The target was a DUF3253 domain-containing protein, or possibly one domain of it.

Target sequence: MIRHLLAQRRPEQSICPSEVARALSDDAAVWRSLMPQVRTVAAAAAGRGLVRITQQGRTVDPATARGPIRLMRGPHFD

Starting nanobody, numbered sequentially along the chain: QVQLQESGGGLVQAGGSLRLSCAASGSIDDDTTTGWYRQAPGKQREFVAISYADLTGYAGSVKGRFTISRDNAKNTVYLQMNSLEPEDTAVYYCNVKIDGRSYWGQGTQVTVSA

In silico complex, binder last:
């Protein structure tokens, strides 16, 4: 899912975690409940280099980042 | 083109368990989204469970009783259903999303008797 959503974007573009959750379920109660797990999946994907986790356009460490994050293509996306 | 085949449905008494299987004709991996939906007579199809990588999600009515899982080596998705209730009676459908396309099985009937 994350790879699919990022592949639809230009390489410099980002997505938010809620776009991933809404792509998994169109039920608002369900996709909101998935948000903590989506962040965990994104952090694991960042550890494998599939994605970069960013704030204000800068790559951040998902273990210490606070506040809204974005997902971008990582160095091993392809 | 992915084809899905559900199996494992049947008749079971309330409190019983069933395990549904969904065999996919194509490769599934951790980027593949898999899910289960159900439709009772006279009702709309409703969400039951979803799996994506290590993420799992459940409808509130089945949380704690149902478990979605997958075996990527066998291209198979499972739904373990425990503590079944008569209101769980429905046709259960497997869903797989690959590259933004949804694929659906034909469904398997689950009937829970009081």

All structures and outcomes were computed predictions, and none was confirmed by experiment.

Carrying Lys97 to Val and Gly100 to His, both in CDR3, the binder formed a far weaker predicted interaction than the starting design. Lys97 had grazed the target's Met1, Ala23 and Leu24, and Gly100 had brushed its His4. The variant could not be placed reliably, so neither mutation could be singled out, and the start remained the running best.

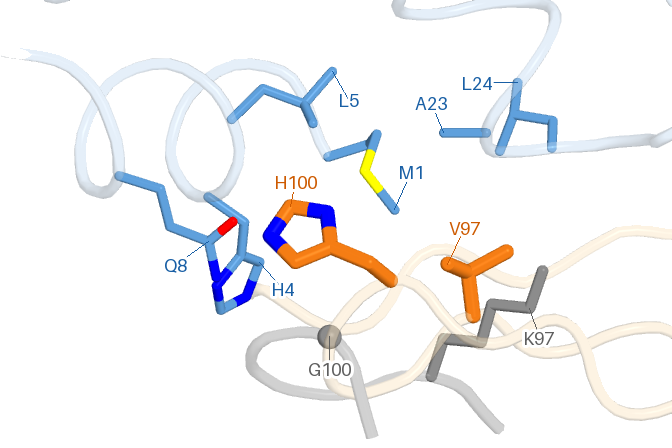
Lys97 to Val and Gly100 to His with target Met1, His4, Ala23 and Leu24, old side chains in gray, new ones in orange and target residues in blue. In every panel, a dashed line is a polar contact in that particular model; the text counts only contacts that most of the models share.

The second step tried Ile50 to Met and Leu55 to Asn in CDR2; modelled binding dropped sharply, leaving no dependable pose. Ile50 had rested against the target's Leu24, while Leu55 had nestled among its Leu24, Leu34, Gln37 and Val38. A polar amide would plausibly suit that greasy helical surface poorly, though the methionine may have contributed too.

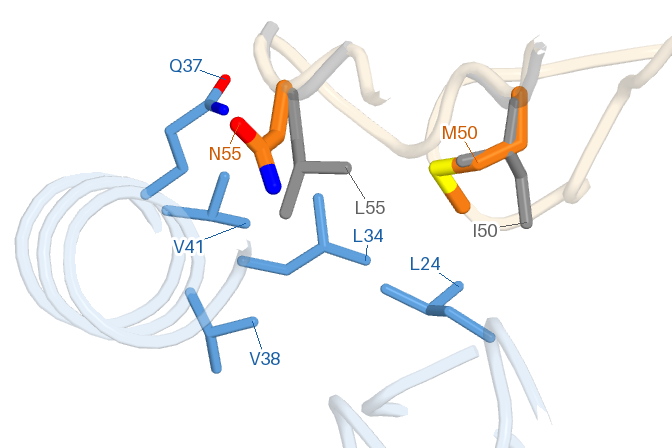
Ile50 to Met and Leu55 to Asn, overlaid on the earlier pose, with target Leu24, Leu34, Gln37 and Val38.

When Lys97 to Phe and Gly100 to Ser were applied, the predicted association weakened greatly. The light CDR3 contacts around the target's Met1 and His4 gave way to an uncertain placement. As in the first step, a charge had been removed and a glycine given a side chain, and the two effects could not be separated.

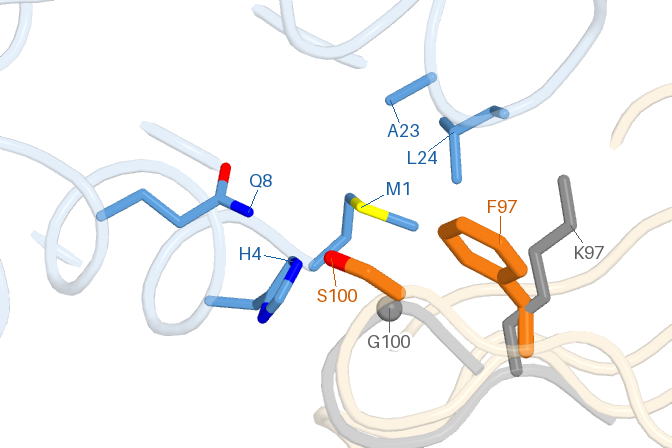
Lys97 to Phe and Gly100 to Ser, overlaid on the earlier pose, with target Met1, His4, Ala23 and Leu24.

With Ile50 to Thr and Leu55 to Ile, the binder roughly matched the running best in predicted binding. Thr50 stayed against the target's Leu24 and added a hydrogen bond to its backbone. Ile55 kept the leucine's partners and also reached target Val41. Elsewhere, the binder's Phe47 met target Ser25, and its Lys97 settled against target Met1. These conservative mutations seemed tolerated, but the extra contacts brought no clear benefit and the pair was not kept.

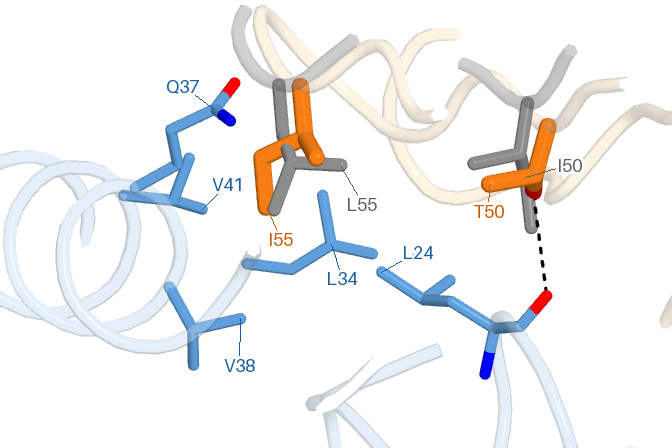
Ile50 to Thr and Leu55 to Ile with target Leu24, Leu34, Gln37, Val38 and Val41.

After Tyr52 to Phe in CDR2, the binder likely bound far more loosely. The tyrosine had lain against the target's Met1, Ile2 and Leu24 and hydrogen-bonded to the backbone of Met1 and Ile2. Phenylalanine lacks only the hydroxyl, yet the variant had no trustworthy pose, suggesting that this group anchored the ring to the start of the target chain.

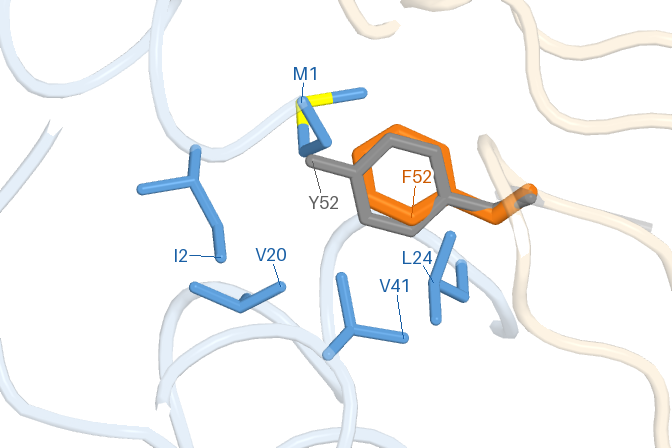
Tyr52 to Phe with target Met1, Ile2, Val20, Leu24 and Val41.

Modelled engagement of the target by the variant with Thr32 to Asp and Thr33 to Val, in CDR1, intensified. Thr32 had made no steady contact, and Asp32 only skimmed the target's Met1. Val33 kept the threonine's contact with target Leu24 and added Met1. The binder's Asp31 also closed against target Met1, and its Tyr52 reached target Val41. Trading a hydroxyl for a methyl beside nonpolar residues made chemical sense, although neither mutation was tested alone. Both were carried forward in the new running best.

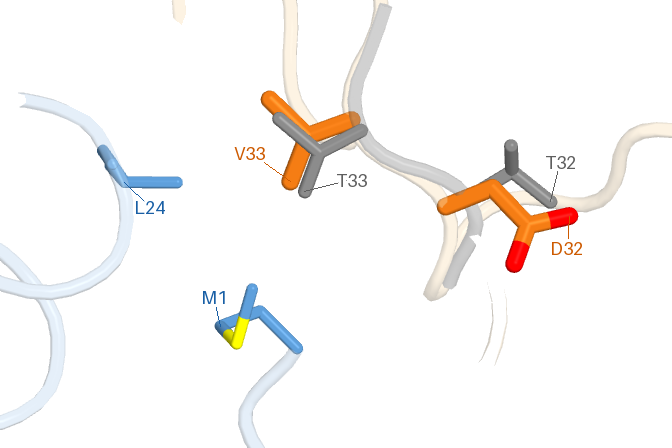
Thr32 to Asp and Thr33 to Val with target Met1 and Leu24.

Carrying Tyr52 to Phe and Leu55 to Ile, the binder was predicted to interact much more weakly than the running best. No reliable arrangement replaced the tyrosine's hydrogen bond to target Ile2 or the leucine's fit against the helices. Since Phe52 alone had done similar damage and Ile55 had been tolerated alongside Thr50, the missing hydroxyl was the likelier cause.

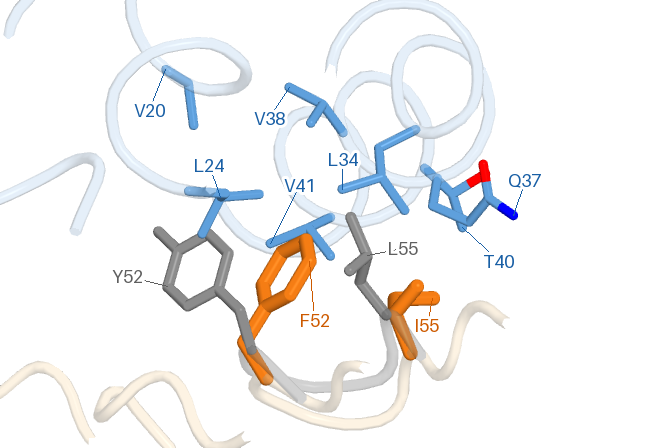
Tyr52 to Phe and Leu55 to Ile with target Val20, Leu24, Leu34, Gln37, Val38 and Val41.

The next step tried Asp99 to Trp in CDR3; computed binding held about steady. The aspartate had only brushed the target's His4, whereas the tryptophan hydrogen-bonded to it and leaned on both His4 and Ala7. Meanwhile the binder's Asp31 gave up packing and a hydrogen bond at target Met1, gaining a salt bridge to Arg3 and contact with His4. Gains and losses may have cancelled, and the mutation was not retained.

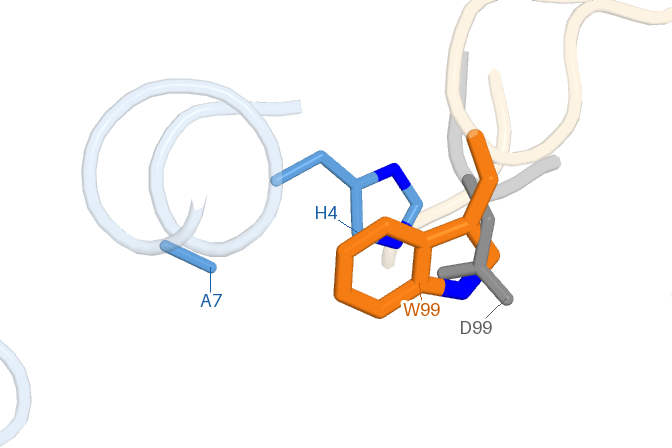
Asp99 to Trp with target His4 and Ala7.

When Gly100 to Lys was applied, the modelled hold on the target weakened severely. The glycine had sat lightly against the target's His4, and with lysine the complex could not be positioned with confidence. Here a mutation at this position was finally isolated. The loop may have needed glycine's backbone freedom, or there may have been little room for a side chain.

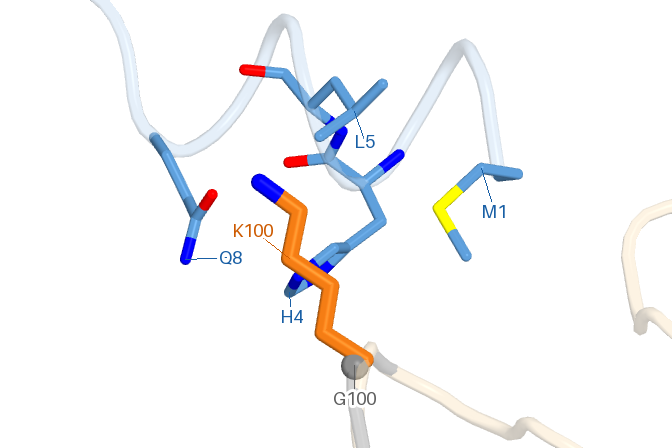
Gly100 to Lys, overlaid on the earlier pose, with target Met1, His4, Leu5 and Gln8.

With Asp54 to Thr in CDR2, the binder outperformed the running best in predicted binding. The aspartate had grazed the target's Gln37, and the threonine grazed both Gln37 and Val41. So faint a change in contacts explained little, though removing a charge from the rim of a hydrophobic patch may have helped. Thr54 joined the running best.

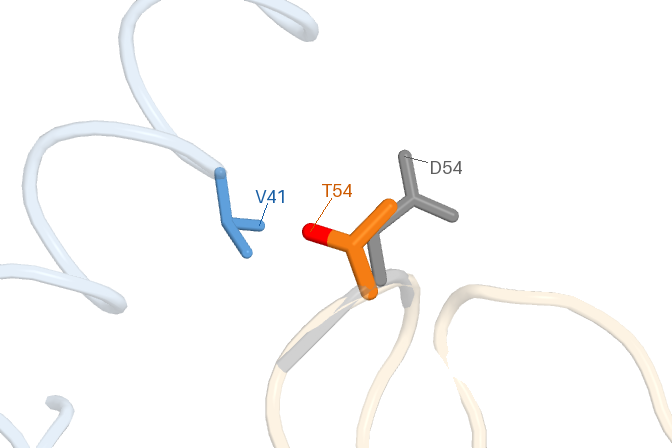
Asp54 to Thr with target Val41.

After Asp31 to Ala and Gly100 to Asn, the binder likely bound much less tightly. Asp31 had lain against the target's Met1 and Arg3 and hydrogen-bonded to the backbone of both, including a main-chain pairing with Met1. Alanine kept only a glancing touch on Met1. Asn100 pressed against target His4 and the binder's Tyr52 regained a bond to the Met1 backbone, but these did not compensate. Either the lost polar anchor or the lost glycine could have been responsible.

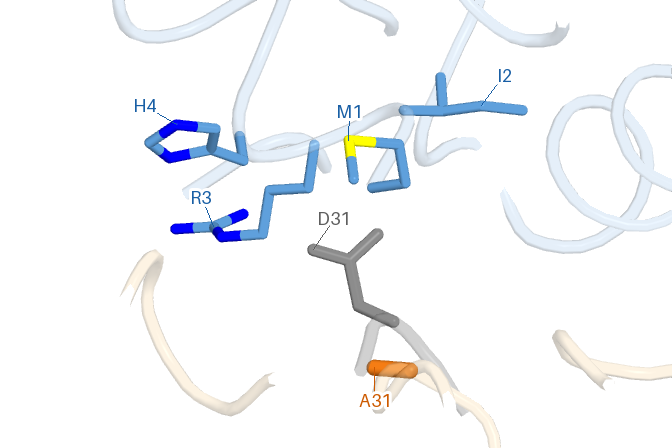
Asp31 to Ala with target Met1, Ile2, Arg3 and His4.

Predicted engagement by the variant with Asp31 to Trp and Gly100 to Ala waned steeply. The tryptophan abandoned the aspartate's hydrogen bonds and lay instead against the target's Val41, Ala45 and Leu50. Ala100 met target His4, and Tyr52 again bonded to the backbone of target Met1. New hydrophobic contact did not rescue the design, although the glycine mutation once more prevented a clean verdict on position 31.

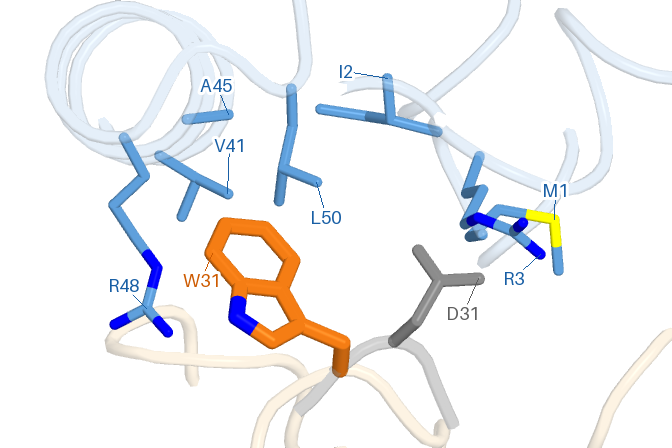
Asp31 to Trp with target Met1, Arg3, Val41, Ala45 and Leu50.

Carrying Thr56 to Arg in CDR2 and Ile98 to Arg in CDR3, the binder formed a stronger predicted interaction than the running best. Residue 56 used its backbone to hydrogen-bond to the target's Gln37 both before and after, and residue 98 made no steady contact in either form. The contacts therefore did not explain the gain, and neither arginine could be credited individually. Both were carried forward.

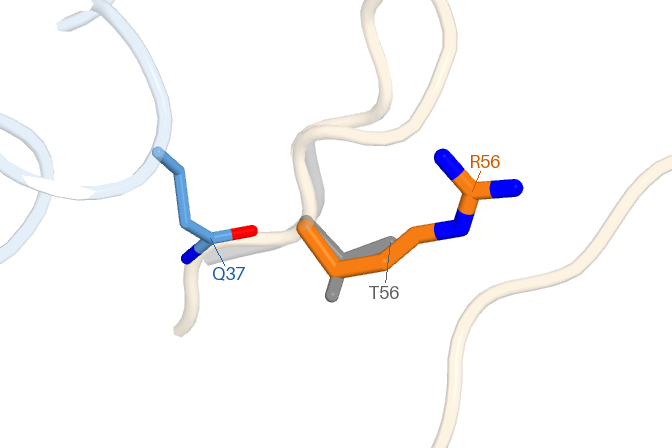
Thr56 to Arg with target Gln37.

The following step tried Asp31 to Tyr and Gly57 to Met; modelled binding fell heavily, with no credible pose. In the running best, Asp31 had paired its backbone with that of target Met1, and Gly57 in CDR2 had just reached target Leu34. Both mutations added considerable bulk, and either might have disturbed the way the loops sat.

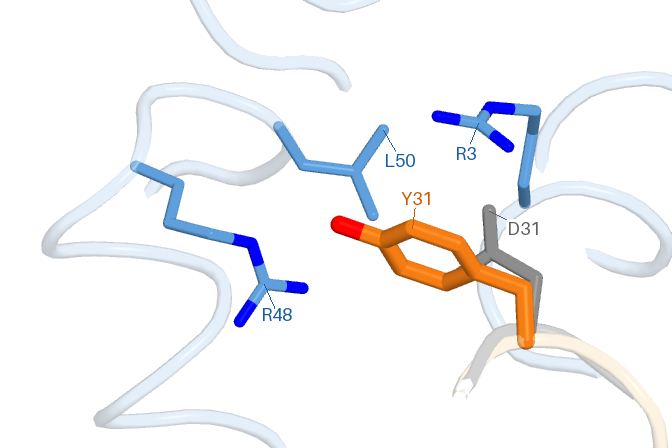
Asp31 to Tyr, overlaid on the earlier pose, with target Arg3, Arg48 and Leu50.

When Tyr52 to Lys was applied, the predicted interaction weakened drastically and the binder's placement became uncertain. The tyrosine had occupied a site formed by the target's Met1, Ile2, Leu24 and Val41. Lysine can donate hydrogen bonds, but a flexible, charged chain was presumably a poor substitute for a rigid ring in such nonpolar surroundings.

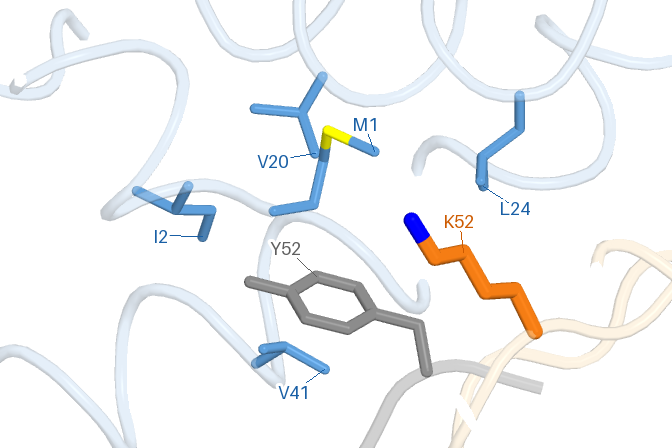
Tyr52 to Lys with target Met1, Ile2, Val20, Leu24 and Val41.

With Ala53 to Phe and Leu55 to Ile in CDR2, the binder fell far short of the running best in computed binding. Phe53 touched the target's Val41 as the alanine had, and Ile55 again added Val41 to the leucine's partners. The binder's Asp31 gained a bond to the backbone of target Met1, but its Tyr52 lost contact with Val41. Crowding around that valine was a possible cause, with the large ring the stronger suspect given the earlier tolerance of Ile55.

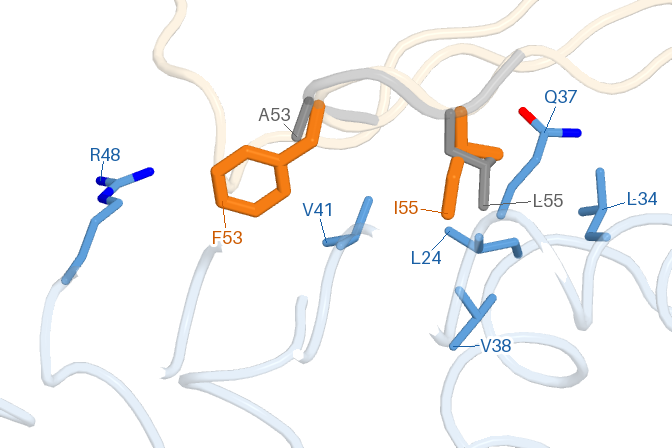
Ala53 to Phe and Leu55 to Ile with target Leu24, Leu34, Gln37, Val38 and Val41.

After Tyr52 to Leu, the binder likely bound far more weakly. Leucine still reached the target's Met1 and Leu24, but lost Ile2, Val41 and the hydrogen bond to the Ile2 backbone. An added bond from the binder's Asp31 to the Met1 backbone did not make up for this. Taken with phenylalanine and lysine, the result suggested that the site needed the ring and its hydroxyl together.

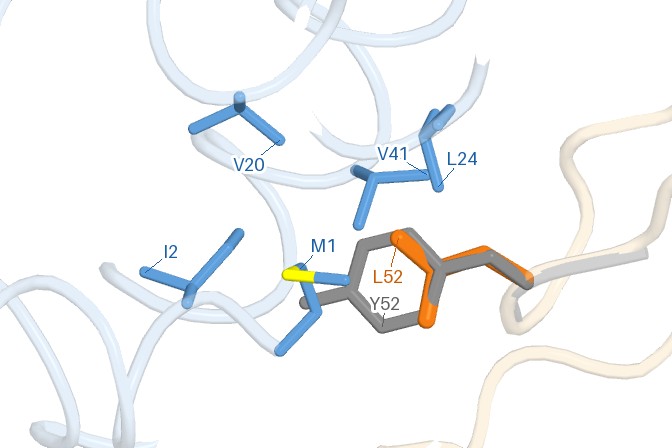
Tyr52 to Leu with target Met1, Ile2, Val20, Leu24 and Val41.

Modelled engagement by the Leu55 to Phe variant waned dramatically, and no convincing pose emerged. Leucine had fitted among the target's Leu24, Leu34, Gln37 and Val38. Since phenylalanine is also hydrophobic, the problem was probably one of shape, with a broad, flat ring unable to enter a space suited to a branched aliphatic chain.

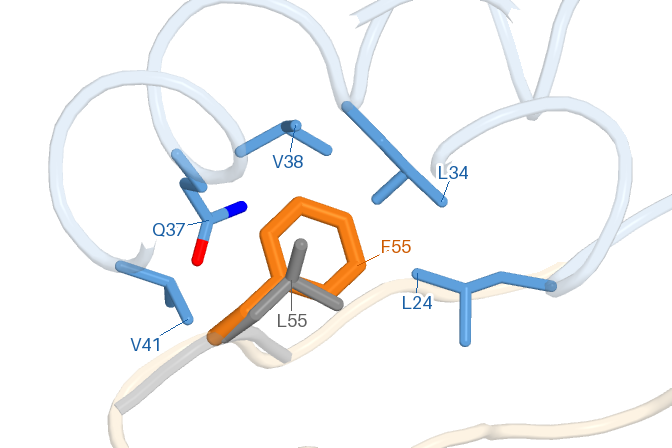
Leu55 to Phe, overlaid on the earlier pose, with target Leu24, Leu34, Gln37, Val38 and Val41.

Carrying Leu55 to Ile and Gly100 to Lys, the binder formed a far weaker predicted interaction than the running best. Ile55 kept the leucine's contacts and added target Val41, which the binder's Tyr52 lost again. Gly100 had by now been hydrogen-bonding through its backbone to the target's His4. Lys100 merely rested against that histidine, and the binder's Asp99 supplied a backbone bond instead. Lys100 had been very damaging alone and was the likelier cause, though isoleucine may have shared the cost.

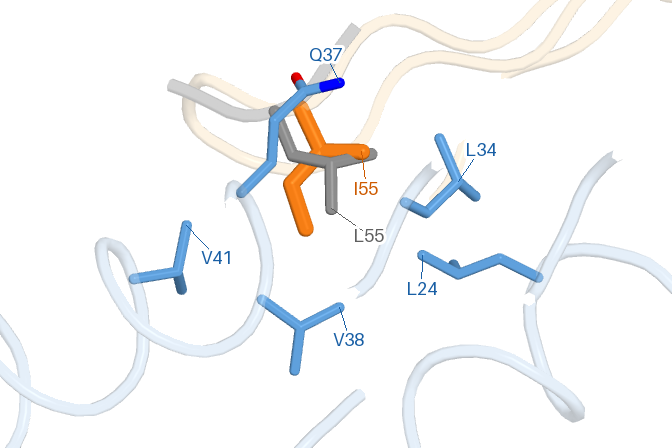
Leu55 to Ile with target Leu24, Leu34, Gln37, Val38 and Val41.

The best design overall combined Thr32 to Asp, Thr33 to Val, Asp54 to Thr, Thr56 to Arg and Ile98 to Arg. It was predicted to bind far better than the start, with a confidently modelled interface.

Final sequence: QVQLQESGGGLVQAGGSLRLSCAASGSIDDDDVTGWYRQAPGKQREFVAISYATLRGYAGSVKGRFTISRDNAKNTVYLQMNSLEPEDTAVYYCNVKRDGRSYWGQGTQVTVSA

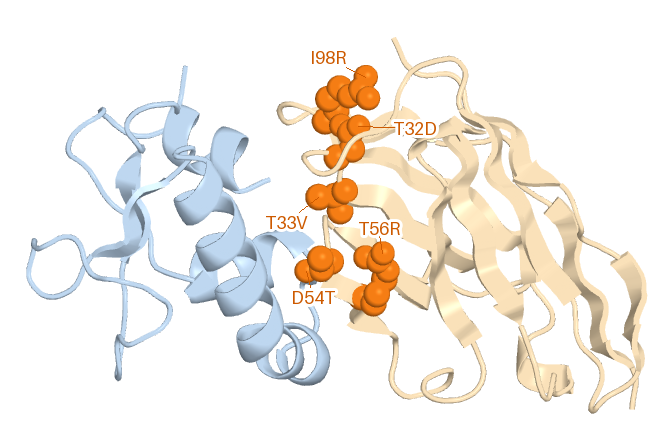
The whole final complex, with the target in pale blue, the binder in pale orange and side chains that differ from the start as orange spheres.

The predictions favored a binder that covered the target's nonpolar surface around Leu24, Leu34, Val38 and Val41 while hydrogen-bonding to the start of its chain. CDR2 carried much of this interface. Position 52 wanted tyrosine, with its ring among hydrophobic residues and a hydrogen bond to the backbone of target Ile2. Position 55 wanted a medium-sized aliphatic chain, with leucine the safest choice, and position 53 appeared best kept small. Around them, the binder's Val33 and Ile50 covered target Leu24, and its framework Phe47 covered target Val30.

At the edges, the predictions favored keeping Asp31 and Gly100, whose backbones bonded to the target's Met1 and His4, although Asp31 was never mutated alone. They preferred threonine to aspartate at 54, and arginines at 56 and 98 as a pair, with the backbone of residue 56 bonded to target Gln37. They argued against replacing Tyr52, putting a ring or probably a polar group at 55, or adding a side chain at 100. Extra contacts alone were a poor guide, and the gains came from mutations around a core that was left intact.